The target is the Quercetin 2,3-dioxygenase C-terminal cupin domain-containing protein from Entomomonas, and the binder is a 75-residue miniprotein. All structures and outcomes here are computed by a structure prediction model, not measured, and may not reflect real binding.

Target sequence: MNHKQISIRGCILCIGNGVEDDTFTNPNKNVGEINHYIFPILGSGSVSNGQKSLLLEEGKLTDLTAFVGNEINYQVAKESEWVAFNSLLERTMNVQIITETPTNLYKNDLEETIFVALKGEVTINEKSLLPFKSGRLFKSNKATIILNENSILAAITFKE

Starting binder sequence: SFKISEKMKKKIKKVIDELAEETGDDEYDKYKEFLFSEDEEEDDDDDFTVFNHKEKELKGKESFFLTFIILYRLN

Computed backbone of the complex, before any changes:
């Protein structure tokens, strides 16, 4: 399996494509809490620790922070496409998925926002983001967000 | 802000150096360069600034877990 990673100021996105149905086992034996999320852009998958399984549904963000165990298995379908969000920062990462052009301006008075296009083309304040391009909106600044048809945008913030 | 502190950078570099020695795998050294090579141009007059960032292609199933391995060592 070939995949790519993007580093955005300590936020690590892992982007993968399923060539075949496959299972990946996390090599770490006592997986503790790691703040991370998975979003299937196309297709579905699952994650299991031997005691429970979570379905990774197309178009839905899954928070895996509390998903711990001795053996974590990730299952992906042939022809799937997915993004995993990780952070090297010592702060809690939050991810919001936006699939429709908002009716109101975006604004966050508490913290800055990293926007990442996941699918299609997204325009933020008249600047274009193609898939896996990103940008920063400073705290309390306003953003006009426009999603083209079949576009997906991620908004990433960090809590202190 | 979205910045890795210098203290945290030192911790991460130490963990990566330890992993590279333990495994003999030079992918960890290349991964270190990837994690810390991104410089972003910021325009203080703009409300929304587009980043210039780097991508790294990885091979094999275990390469998917490189970040997780590092994070588990930090914790």
């Amino acid at each position: 399996m070939n995949h790519k990673q993007i580093s955005i100021r300590g936020c690590i996105l892992c982007i993968g494509n399923g060539v075949e149905d496959d299972t990946f086992t996390n090599p770490n034996k006592n997986v503790g809490e790691i703040n991370h999320y998975i979003f299937p852009i196309l297709g579905s998958g699952s994650v299991s620790n031997g005691q429970k399984s979570l379905l990774l549904e197309e178009g839905k963000l899954t928070d895996l922070t509390a998903f711990v165990g001795n053996e974590i298995n990730y299952q992906v379908a042939k022809e799937s496409e997915w993004v995993a969000f990780n952070s090297l920062l010592e702060r809690t990462m939050n991810v919001q998925i936006i699939t429709e052009t908002p009716t109101n301006l975006y604004k966050n008075d508490l913290e800055e926002t990293i926007f990442v296009a996941l699918k299609g083309e997204v325009t933020i304040n008249e600047k274009s983001l193609l898939p896996f391009k990103s940008g920063r909106l400073f705290k309390s600044n306003k953003a006009t967000i426009i999603l083209n048809e079949n576009s997906i945008l991620a908004a990433i913030t960090f809590k202190e | 802000s979205f910045k890795i502190s210098e203290k945290m950078k030192k911790k991460i570099k130490k963990v990566i150096d330890e992993l590279a020695e333990e495994t003999g795998d030079d992918e960890y050294d290349k991964y270190k360069e990837f994690l810390f090579s991104e410089d972003e141009e910021e325009d203080d007059d703009d409300d929304f600034t587009v980043f210039n960032h780097k991508e790294k292609e990885l091979k094999g199933k275990e390469s998917f877990f490189l970040t997780f391995i590092i994070l588990y060592r930090l914790n």

## Step 1: p.Leu58Glu, p.Phe64Tyr and p.Phe65Leu

With the starting design as the baseline, p.Leu58Glu, p.Phe64Tyr and p.Phe65Leu together are predicted to lower affinity for the target. Binder residue 58 lies in strand 2, and residues 64 and 65 in helix 3. Glu58 keeps its backbone pairing with target His3 but loses the side-chain contact with His3 and Gln5. Tyr64 still sits against target Cys14 and Trp82. Phe65 covers target Phe24, Thr25, Asn26, Pro27 and Tyr74, whereas Leu65 only grazes Thr25. The smaller, non-aromatic side chain probably leaves much of that patch uncovered. The starting design remains the best design so far.

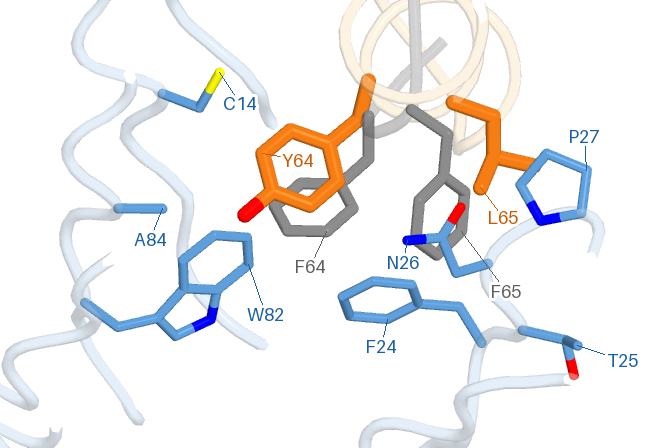
The binder mutations p.Phe64Tyr and p.Phe65Leu, with the old side chains in gray, the new ones in orange and target residues including Phe24, Pro27 and Trp82 in blue. These views use one predicted model apiece and draw its polar contacts as dashes; only those that persist from model to model count as bonds in the text.

## Step 2: p.Lys54Tyr and p.Gly60Glu

With p.Lys54Tyr and p.Gly60Glu in place, the target is predicted to be engaged worse than by the best design so far. Residue 54, in strand 2 of the binder, makes only light contact with target Gln5, Ile6 and Ser7 both before and after. The clearer change is at residue 60, in the loop before helix 3: Gly60 pairs backbone to backbone with target Met1, and Glu60 loses that pairing, keeping a slight touch on His3. Glycine has no side chain, so the bulk of glutamate may be what disturbs this close approach. Neither mutation is kept.

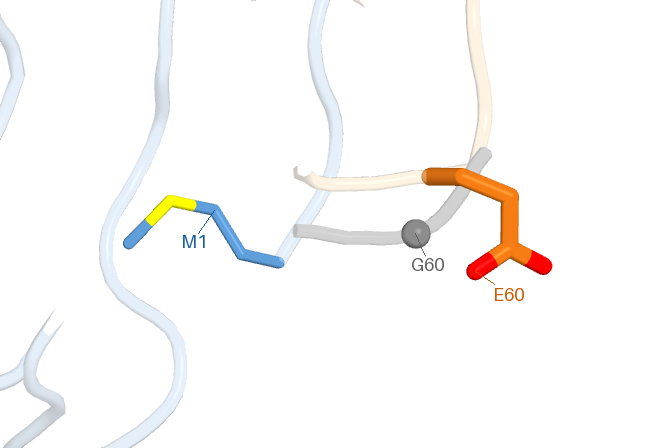
The binder mutation p.Gly60Glu beside target Met1.

## Step 3: p.Lys54Met and p.Glu57Ser

Under the p.Lys54Met and p.Glu57Ser variant, interaction with the target is predicted to be disfavoured. Both residues are in strand 2 of the binder. Met54 touches target Gln5, Ile6 and Ser7 as lightly as Lys54 does, and Ser57 stays at the edge of His3 and Lys4, as Glu57 does. Further away, binder Ile69 loses its contact with target Pro27, and Tyr72 loses Asn28. The contacts at the mutated positions don't explain the result, though removing a negative charge near target Lys4 may contribute. The starting design still leads.

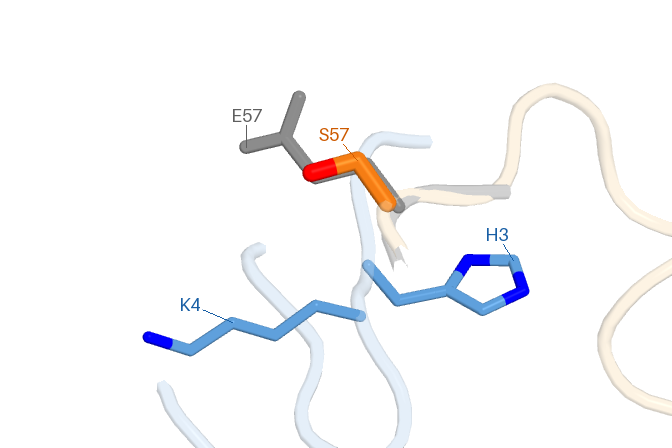
The binder mutation p.Glu57Ser near target His3 and Lys4.

## Step 4: p.Phe48Met and p.Lys56Glu

With the best design so far as the baseline, p.Phe48Met and p.Lys56Glu together are predicted to lower affinity for the target. Phe48, in strand 1 of the binder, lies across a broad target surface that includes Phe115, Ile124, Lys127, Leu129 and Arg136, and its backbone hydrogen-bonds to Lys127. Met48 retains only Ile124, Leu129 and Gly135, and the backbone bond goes too. Glu56, in strand 2, keeps the backbone pairing with target Gln5. A likely reason is that methionine lacks the flat aromatic ring that covers this surface. Both mutations are dropped.

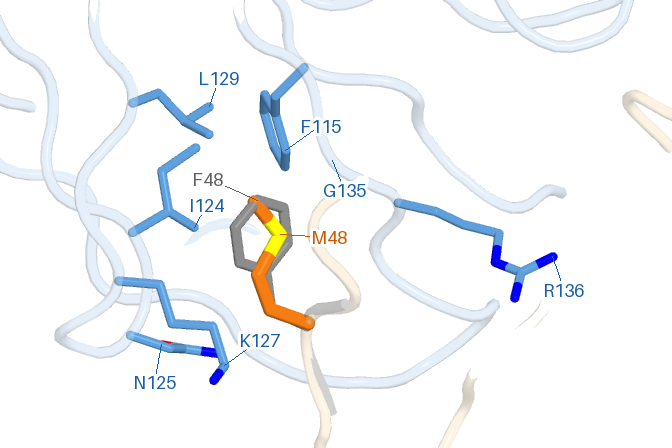
The binder mutation p.Phe48Met among target residues including Phe115, Ile124, Lys127 and Arg136.

## Step 5: p.Phe2Lys and p.Leu71Phe

With p.Phe2Lys and p.Leu71Phe in place, the target is predicted to be engaged worse than by the best design so far. Phe2, in the binder's first loop, rests on target Arg9, Glu112, Ile114, Thr157 and Phe158. Lys2 keeps Glu112 but otherwise shifts to Arg91, a residue of the same charge. Phe71, in helix 3, holds the same two target residues as Leu71, Ile34 and Leu88. Replacing a greasy ring with a positive charge beside an arginine probably costs binding. The starting design is still the one to beat.

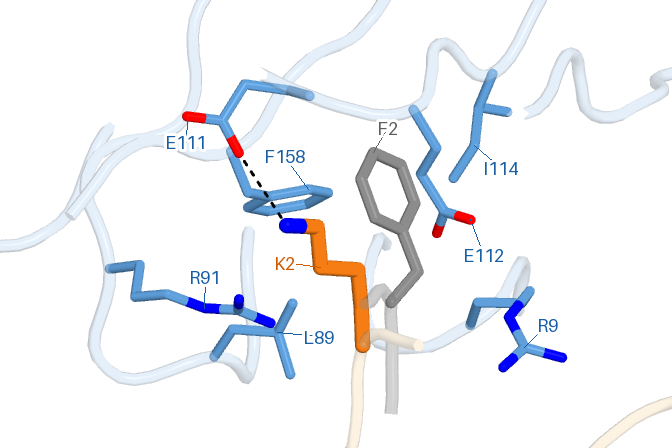
The binder mutation p.Phe2Lys with target residues including Arg9, Arg91, Glu112, Ile114 and Phe158.

## Step 6: p.Phe68Leu and p.Asn75Gln

Under the p.Phe68Leu and p.Asn75Gln variant, interaction with the target is predicted to be favoured. Phe68, in helix 3 of the binder, touches target His36 and Asn86; Leu68 leaves both and rests on Phe24. At the binder's C-terminal end, Asn75 only skims Glu33 and Ile34, while Gln75 packs against Gly32 and Ile34 and its side chain hydrogen-bonds to the backbone of Glu33. The longer glutamine plausibly reaches what asparagine cannot, but the step doesn't separate the two mutations. Both are carried forward, and this becomes the best design so far.

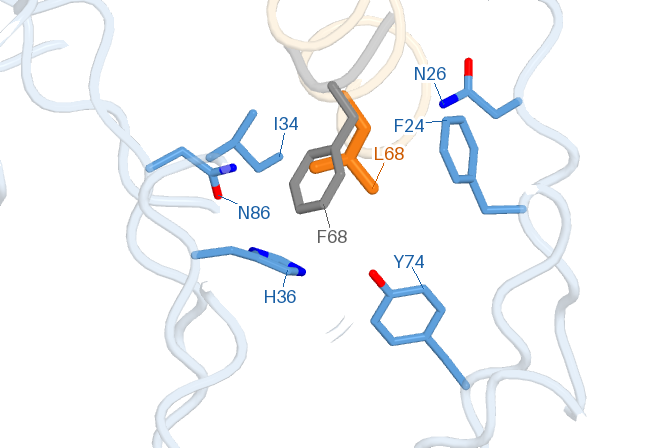
The binder mutation p.Phe68Leu with target residues including Phe24, His36 and Asn86.

## Step 7: p.Ile12Tyr and p.Glu40Asp

With the best design so far as the baseline, p.Ile12Tyr and p.Glu40Asp together are predicted to keep affinity for the target about level. Ile12, in helix 1 of the binder, packs against target Leu88; Tyr12 does the same and adds a side-chain hydrogen bond to the Leu88 backbone. Glu40, in a loop, forms a salt bridge with target Arg9, which the shorter Asp40 loses. The gain and the loss may roughly cancel. With no predicted advantage, neither mutation is adopted.

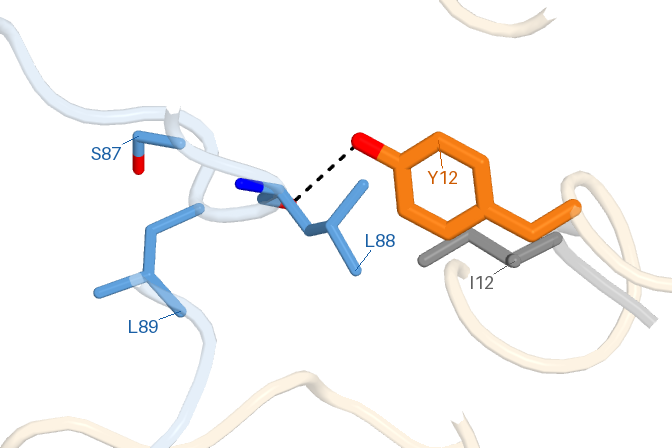
The binder mutation p.Ile12Tyr near target Ser87, Leu88 and Leu89.

## Step 8: p.Thr49Ser, p.Val50Ile and p.Thr67Phe

With p.Thr49Ser, p.Val50Ile and p.Thr67Phe in place, the target is predicted to be engaged worse than by the best design so far. In strand 1 of the binder, Ser49 keeps the backbone pairing with target Arg136, and Ile50 keeps Lys127 and Leu129. In helix 3, Thr67 hydrogen-bonds to target Gln5 and packs on Asn86. Phe67 gives up that bond and spreads over Ile12, Asn86 and Leu88. The added contact doesn't pay off, perhaps because so large a ring is hard to accommodate here. The design from step 6 stands.

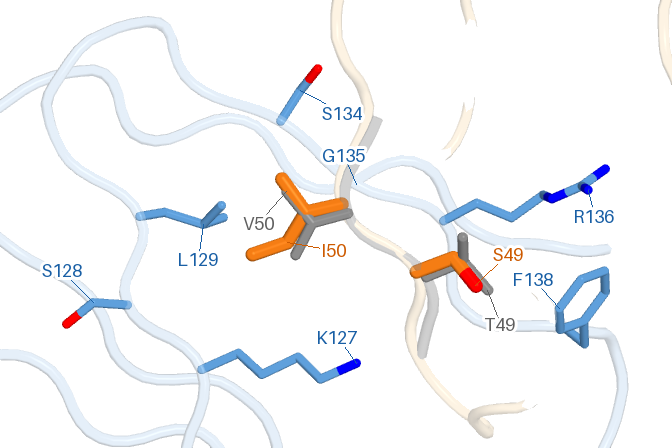
The binder mutations p.Thr49Ser and p.Val50Ile with target residues including Lys127, Leu129 and Arg136.

## Step 9: p.Phe34Val and p.Phe51Tyr

Under the p.Phe34Val and p.Phe51Tyr variant, interaction with the target is predicted to be disfavoured. Phe34, in helix 2 of the binder, covers target Gln5, Ile6, Ser7 and Ile12, while Val34 merely brushes Gln5 and Ser7. Tyr51, in strand 1, keeps the backbone pairing with Ser134 and gains a hydrogen bond to Arg9, but loses contact with Ile114. The small valine probably cannot fill the space of the phenylalanine ring, though the share of each mutation is unknown. Neither goes forward.

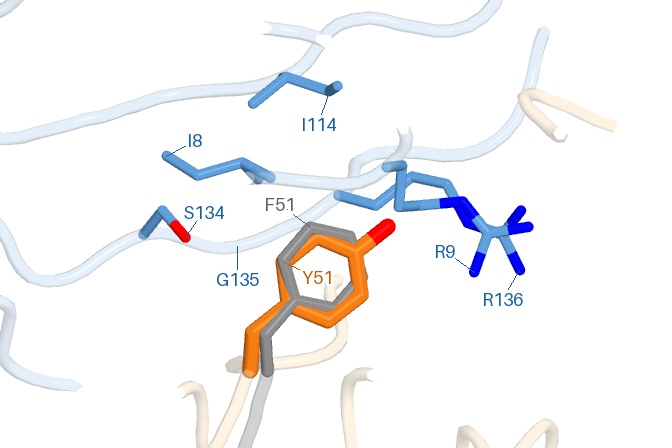
The binder mutation p.Phe51Tyr with target residues including Ile8, Arg9, Ile114 and Ser134.

## Step 10: p.Glu42Arg, p.Phe65Trp and p.Tyr72Phe

With the best design so far as the baseline, p.Glu42Arg, p.Phe65Trp and p.Tyr72Phe together are predicted to lower affinity for the target. Glu42, in a binder loop, forms a salt bridge with target Arg9; Arg42 instead sits close to Arg136. In helix 3, Trp65 keeps Phe24 and Tyr74 but loses Asp22 and Thr23, while Phe72 holds all of Tyr72's contacts and adds Val31. Swapping an attraction between charges for a repulsion is the likeliest cost. All three mutations are set aside.

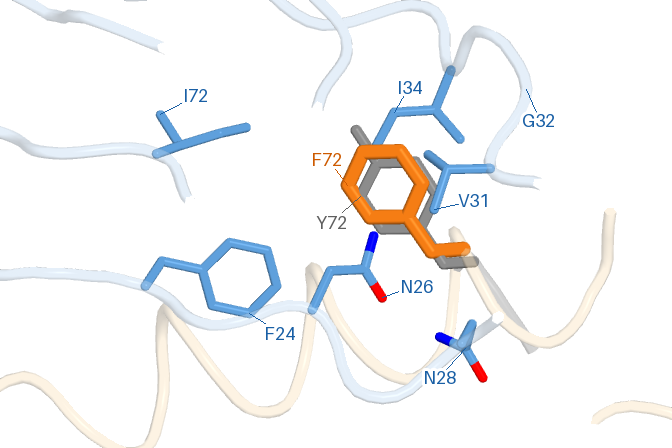
The binder mutation p.Tyr72Phe with target residues including Phe24, Asn26, Val31 and Ile34.

## Step 11: p.Thr49Ser, p.Lys56Glu and p.Leu68Thr

With p.Thr49Ser, p.Lys56Glu and p.Leu68Thr in place, the target is predicted to be engaged worse than by the best design so far. In the binder's strands, Ser49 keeps its backbone pairing with target Arg136, and residue 56 shifts its pairing from Ser7 to Gln5. In helix 3, Leu68 packs against target Phe24, but Thr68 has only faint contact with Asn26, His36 and Asn86. Threonine is smaller and more polar, so it probably suits the greasy Phe24 less well. The step 6 design is unchanged.

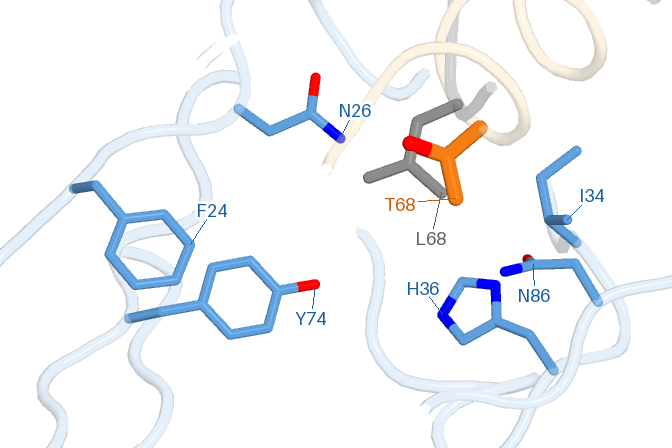
The binder mutation p.Leu68Thr with target residues including Phe24, Asn26, His36 and Asn86.

## Step 12: p.Ile4Phe and p.His53Asn

Under the p.Ile4Phe and p.His53Asn variant, interaction with the target is predicted to be disfavoured. Both residues are in binder loops. Phe4 meets the same target residues as Ile4: Gly10, Leu88 and Leu89. Asn53 exchanges His53's contact with Lys133 for one with Ile6. These contacts offer no clear reason for the decline. Neither mutation is retained.

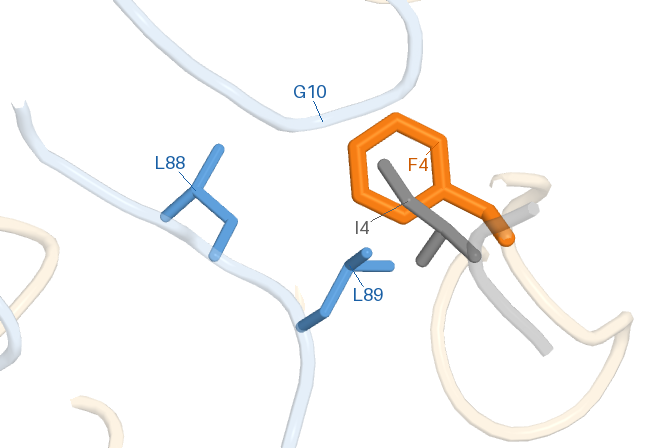
The binder mutation p.Ile4Phe against target Gly10, Leu88 and Leu89.

## Step 13: p.Phe48Leu and p.Tyr72Lys

With the best design so far as the baseline, p.Phe48Leu and p.Tyr72Lys together are predicted to lower affinity for the target. In strand 1 of the binder, Leu48 keeps the backbone hydrogen bond to target Lys127 but loses Phe115 and Asn125. In helix 3, Tyr72 spans Phe24, Asn26 and Ile34, while Lys72 touches only Asn28. Each mutation removes an aromatic ring from the interface, which fits the loss, but their effects cannot be told apart. The best design so far doesn't change.

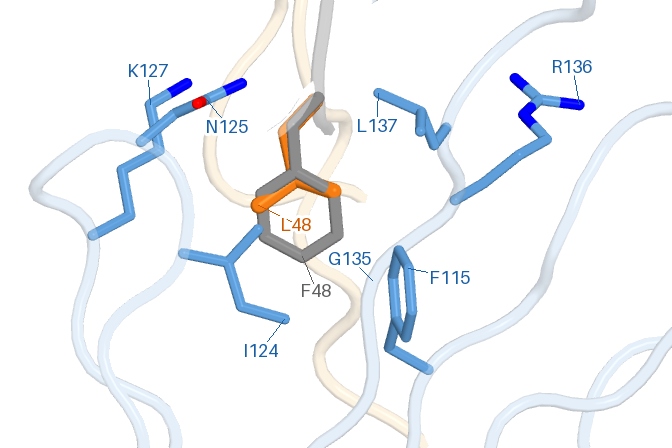
The binder mutation p.Phe48Leu with target residues including Phe115, Ile124, Asn125 and Lys127.

## Step 14: p.Phe51His, p.Glu55His and p.Tyr72Ala

With p.Phe51His, p.Glu55His and p.Tyr72Ala in place, the target is predicted to be engaged worse than by the best design so far. His51, in strand 1 of the binder, keeps the backbone pairing with target Ser134 and adds a hydrogen bond to it, yet loses Ile8, Arg9, Ile114 and Arg136. His55, in strand 2, gains Ile6. Ala72, in helix 3, trades Phe24, Asn26 and Ile34 for Asn28 and Val31. The more polar histidine and the tiny alanine probably both give up greasy contact. All three mutations are discarded.

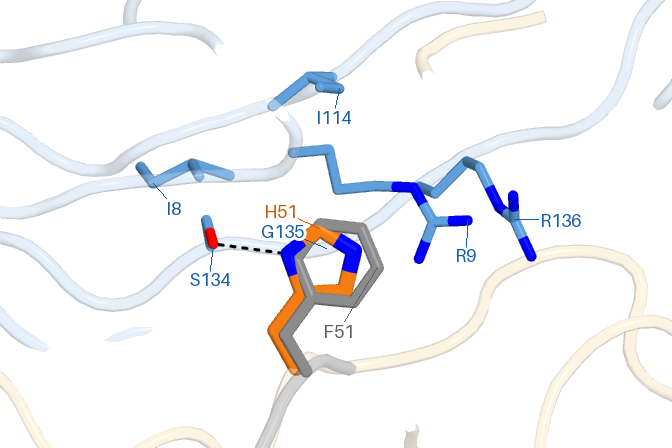
The binder mutation p.Phe51His with target residues including Ile8, Arg9, Ile114 and Ser134.

## Step 15: p.Lys56Met, p.Leu66Phe and p.Ile69Asn

Under the p.Lys56Met, p.Leu66Phe and p.Ile69Asn variant, interaction with the target is predicted to be favoured. In strand 2 of the binder, the backbone pairing of residue 56 moves from target Ser7 to Gln5, while Lys54 picks up Ser7. In helix 3, residue 66 has no lasting contact with the target either way. Ile69 packs on Phe24 and Pro27, with a backbone hydrogen bond to Asn28; Asn69 bonds to Asn28 through its side chain instead. A polar side chain may suit Asn28, but no single mutation can be credited. All three join the two from step 6 in a new best design so far.

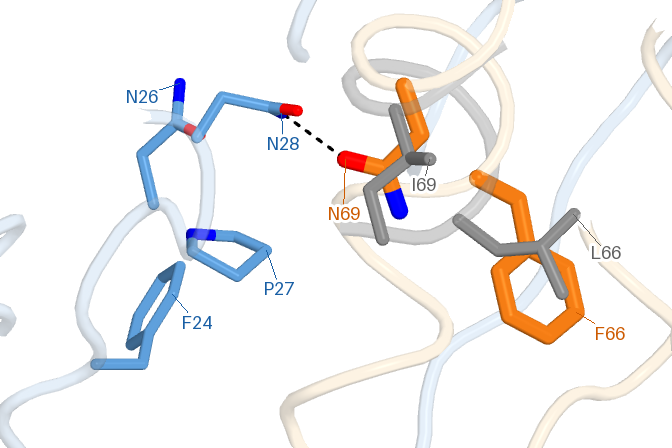
The binder mutations p.Leu66Phe and p.Ile69Asn near target Phe24, Asn26, Pro27 and Asn28.

## Step 16: p.Phe2Tyr, p.His53Gly and p.Asn69Gln

With the best design so far as the baseline, p.Phe2Tyr, p.His53Gly and p.Asn69Gln together are predicted to keep affinity for the target about level. Tyr2, in the binder's first loop, keeps most of Phe2's contacts and adds side-chain hydrogen bonds to the backbone of target Glu112 and Phe158. Gly53, also in a loop, loses His53's packing on Ile6 and Lys133 and its bond to the Phe132 backbone. Gln69, in helix 3, barely reaches Asn28. The new bonds of tyrosine may offset the losses elsewhere. The design from step 15 is kept.

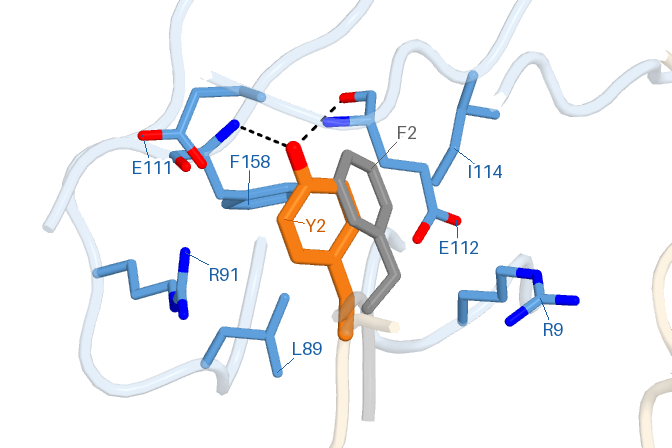
The binder mutation p.Phe2Tyr with target residues including Arg9, Glu112, Ile114 and Phe158.

## Step 17: p.Glu41Gly, p.Leu68Ile and p.Gln75Asn

With p.Glu41Gly, p.Leu68Ile and p.Gln75Asn in place, the target is predicted to be engaged worse than by the best design so far. Glu41, in a binder loop, forms salt bridges with target Arg9 and Arg136, and Gly41 has no lasting contact. Ile68, in helix 3, still packs on His36. Asn75, near the C-terminus, loses the hydrogen bond to the Glu33 backbone and touches Ile34 only lightly. The missing negative charge and the shorter side chain at 75 could each contribute. None of the three is accepted.

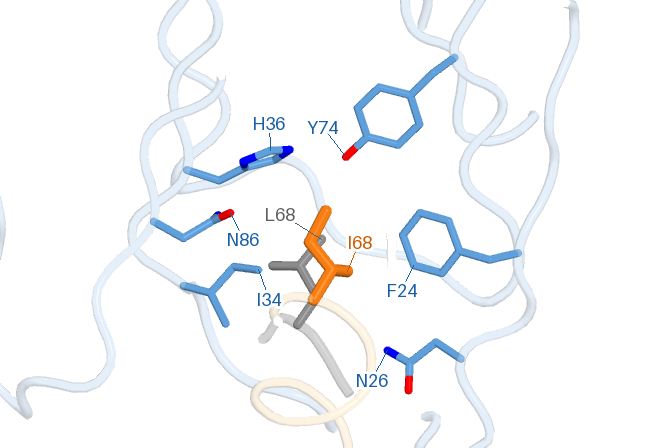
The binder mutation p.Leu68Ile with target residues including Phe24, Ile34, His36 and Asn86.

## Step 18: p.Lys54Leu, p.Gly60Ala and p.Phe65Trp

Under the p.Lys54Leu, p.Gly60Ala and p.Phe65Trp variant, interaction with the target is predicted to be strongly disfavoured. In strand 2 of the binder, residue 54 loses its backbone pairing with target Ser7. In the next loop, residue 60 exchanges its pairing with Met1 for a backbone hydrogen bond to His3. In helix 3, Trp65 keeps Phe24 and Tyr74 but leaves Thr25, Asn26 and Pro27. Even alanine's small side chain may be too much at 60, though the large drop cannot be assigned to one mutation. The step 15 design holds.

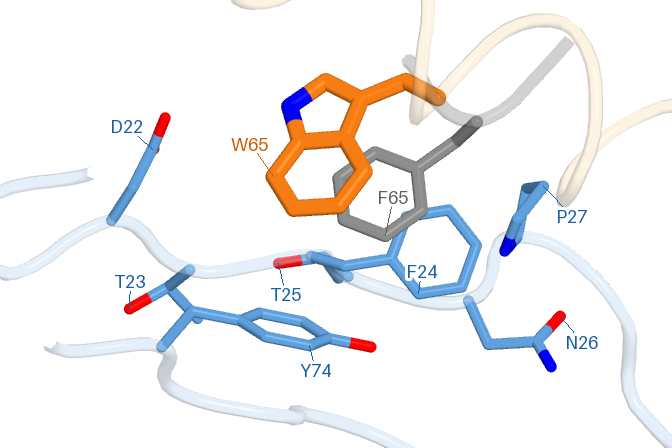
The binder mutation p.Phe65Trp with target residues including Asp22, Phe24, Pro27 and Tyr74.

## Step 19: p.Val50Pro, p.Thr67Phe and p.Leu68Phe

With the best design so far as the baseline, p.Val50Pro, p.Thr67Phe and p.Leu68Phe together are predicted to lower affinity for the target. Pro50, in strand 1 of the binder, keeps target Lys127 but loses Leu129. In helix 3, Phe67 reaches Ile12, Ser87 and Leu88 as well as Asn86, and Phe68 adds Ile34 to His36. More contact again fails to help; proline, which fits poorly within strands, may be part of the reason. These mutations are rejected.

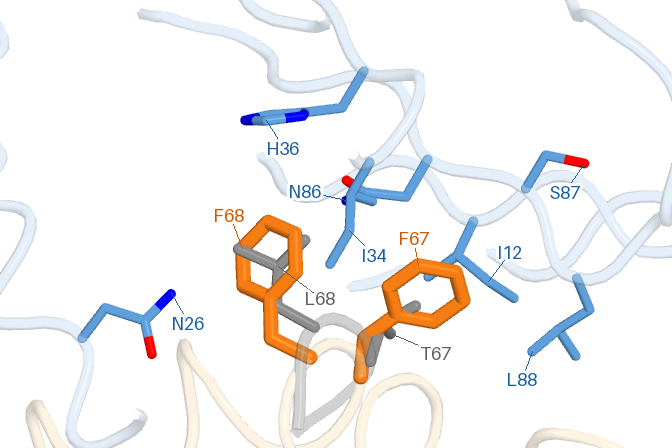
The binder mutations p.Thr67Phe and p.Leu68Phe with target residues including Ile12, Ile34, His36 and Leu88.

## The best design overall

The best design is the one from step 15, predicted to bind far better than the start. It carries p.Lys56Met, p.Leu66Phe, p.Phe68Leu, p.Ile69Asn and p.Asn75Gln.

Final binder sequence: SFKISEKMKKKIKKVIDELAEETGDDEYDKYKEFLFSEDEEEDDDDDFTVFNHKEMELKGKESFFFTLNILYRLQ

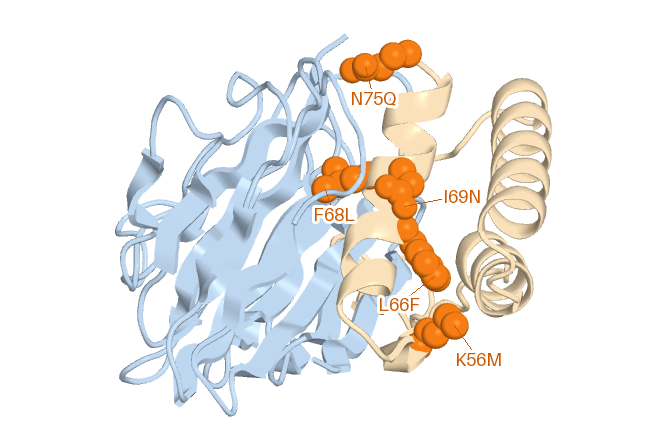
The whole final complex, with the target in pale blue, the binder in pale orange and the side chains that differ from the start as orange spheres.

## What this target wants from a binder

The predictions favor aromatic side chains at the binder's main greasy contacts. Phe48 and Phe51 in strand 1, Phe34 in helix 2, and Phe65 and Tyr72 in helix 3 all sit in designs that weaken when they are replaced, although always alongside other mutations. Position 2 also favors an aromatic residue: tyrosine appears tolerable, while lysine beside Arg91 does not.

Negative charge suits the loop facing target Arg9 and Arg136. Glu41 and Glu42 are best kept, and a positive charge there is best avoided. Gly60 also looks worth keeping, since both replacements accompany losses.

Helix 3 seems to reward fit over size. Leucine at 68 appears in both improved designs, and phenylalanine at 67 accompanies a loss both times. Glutamine at 75 looks better than asparagine in both directions tested, and asparagine at 69 offers a polar partner for target Asn28. Because these mutations were never tested alone, each remains a lead to check, not a rule.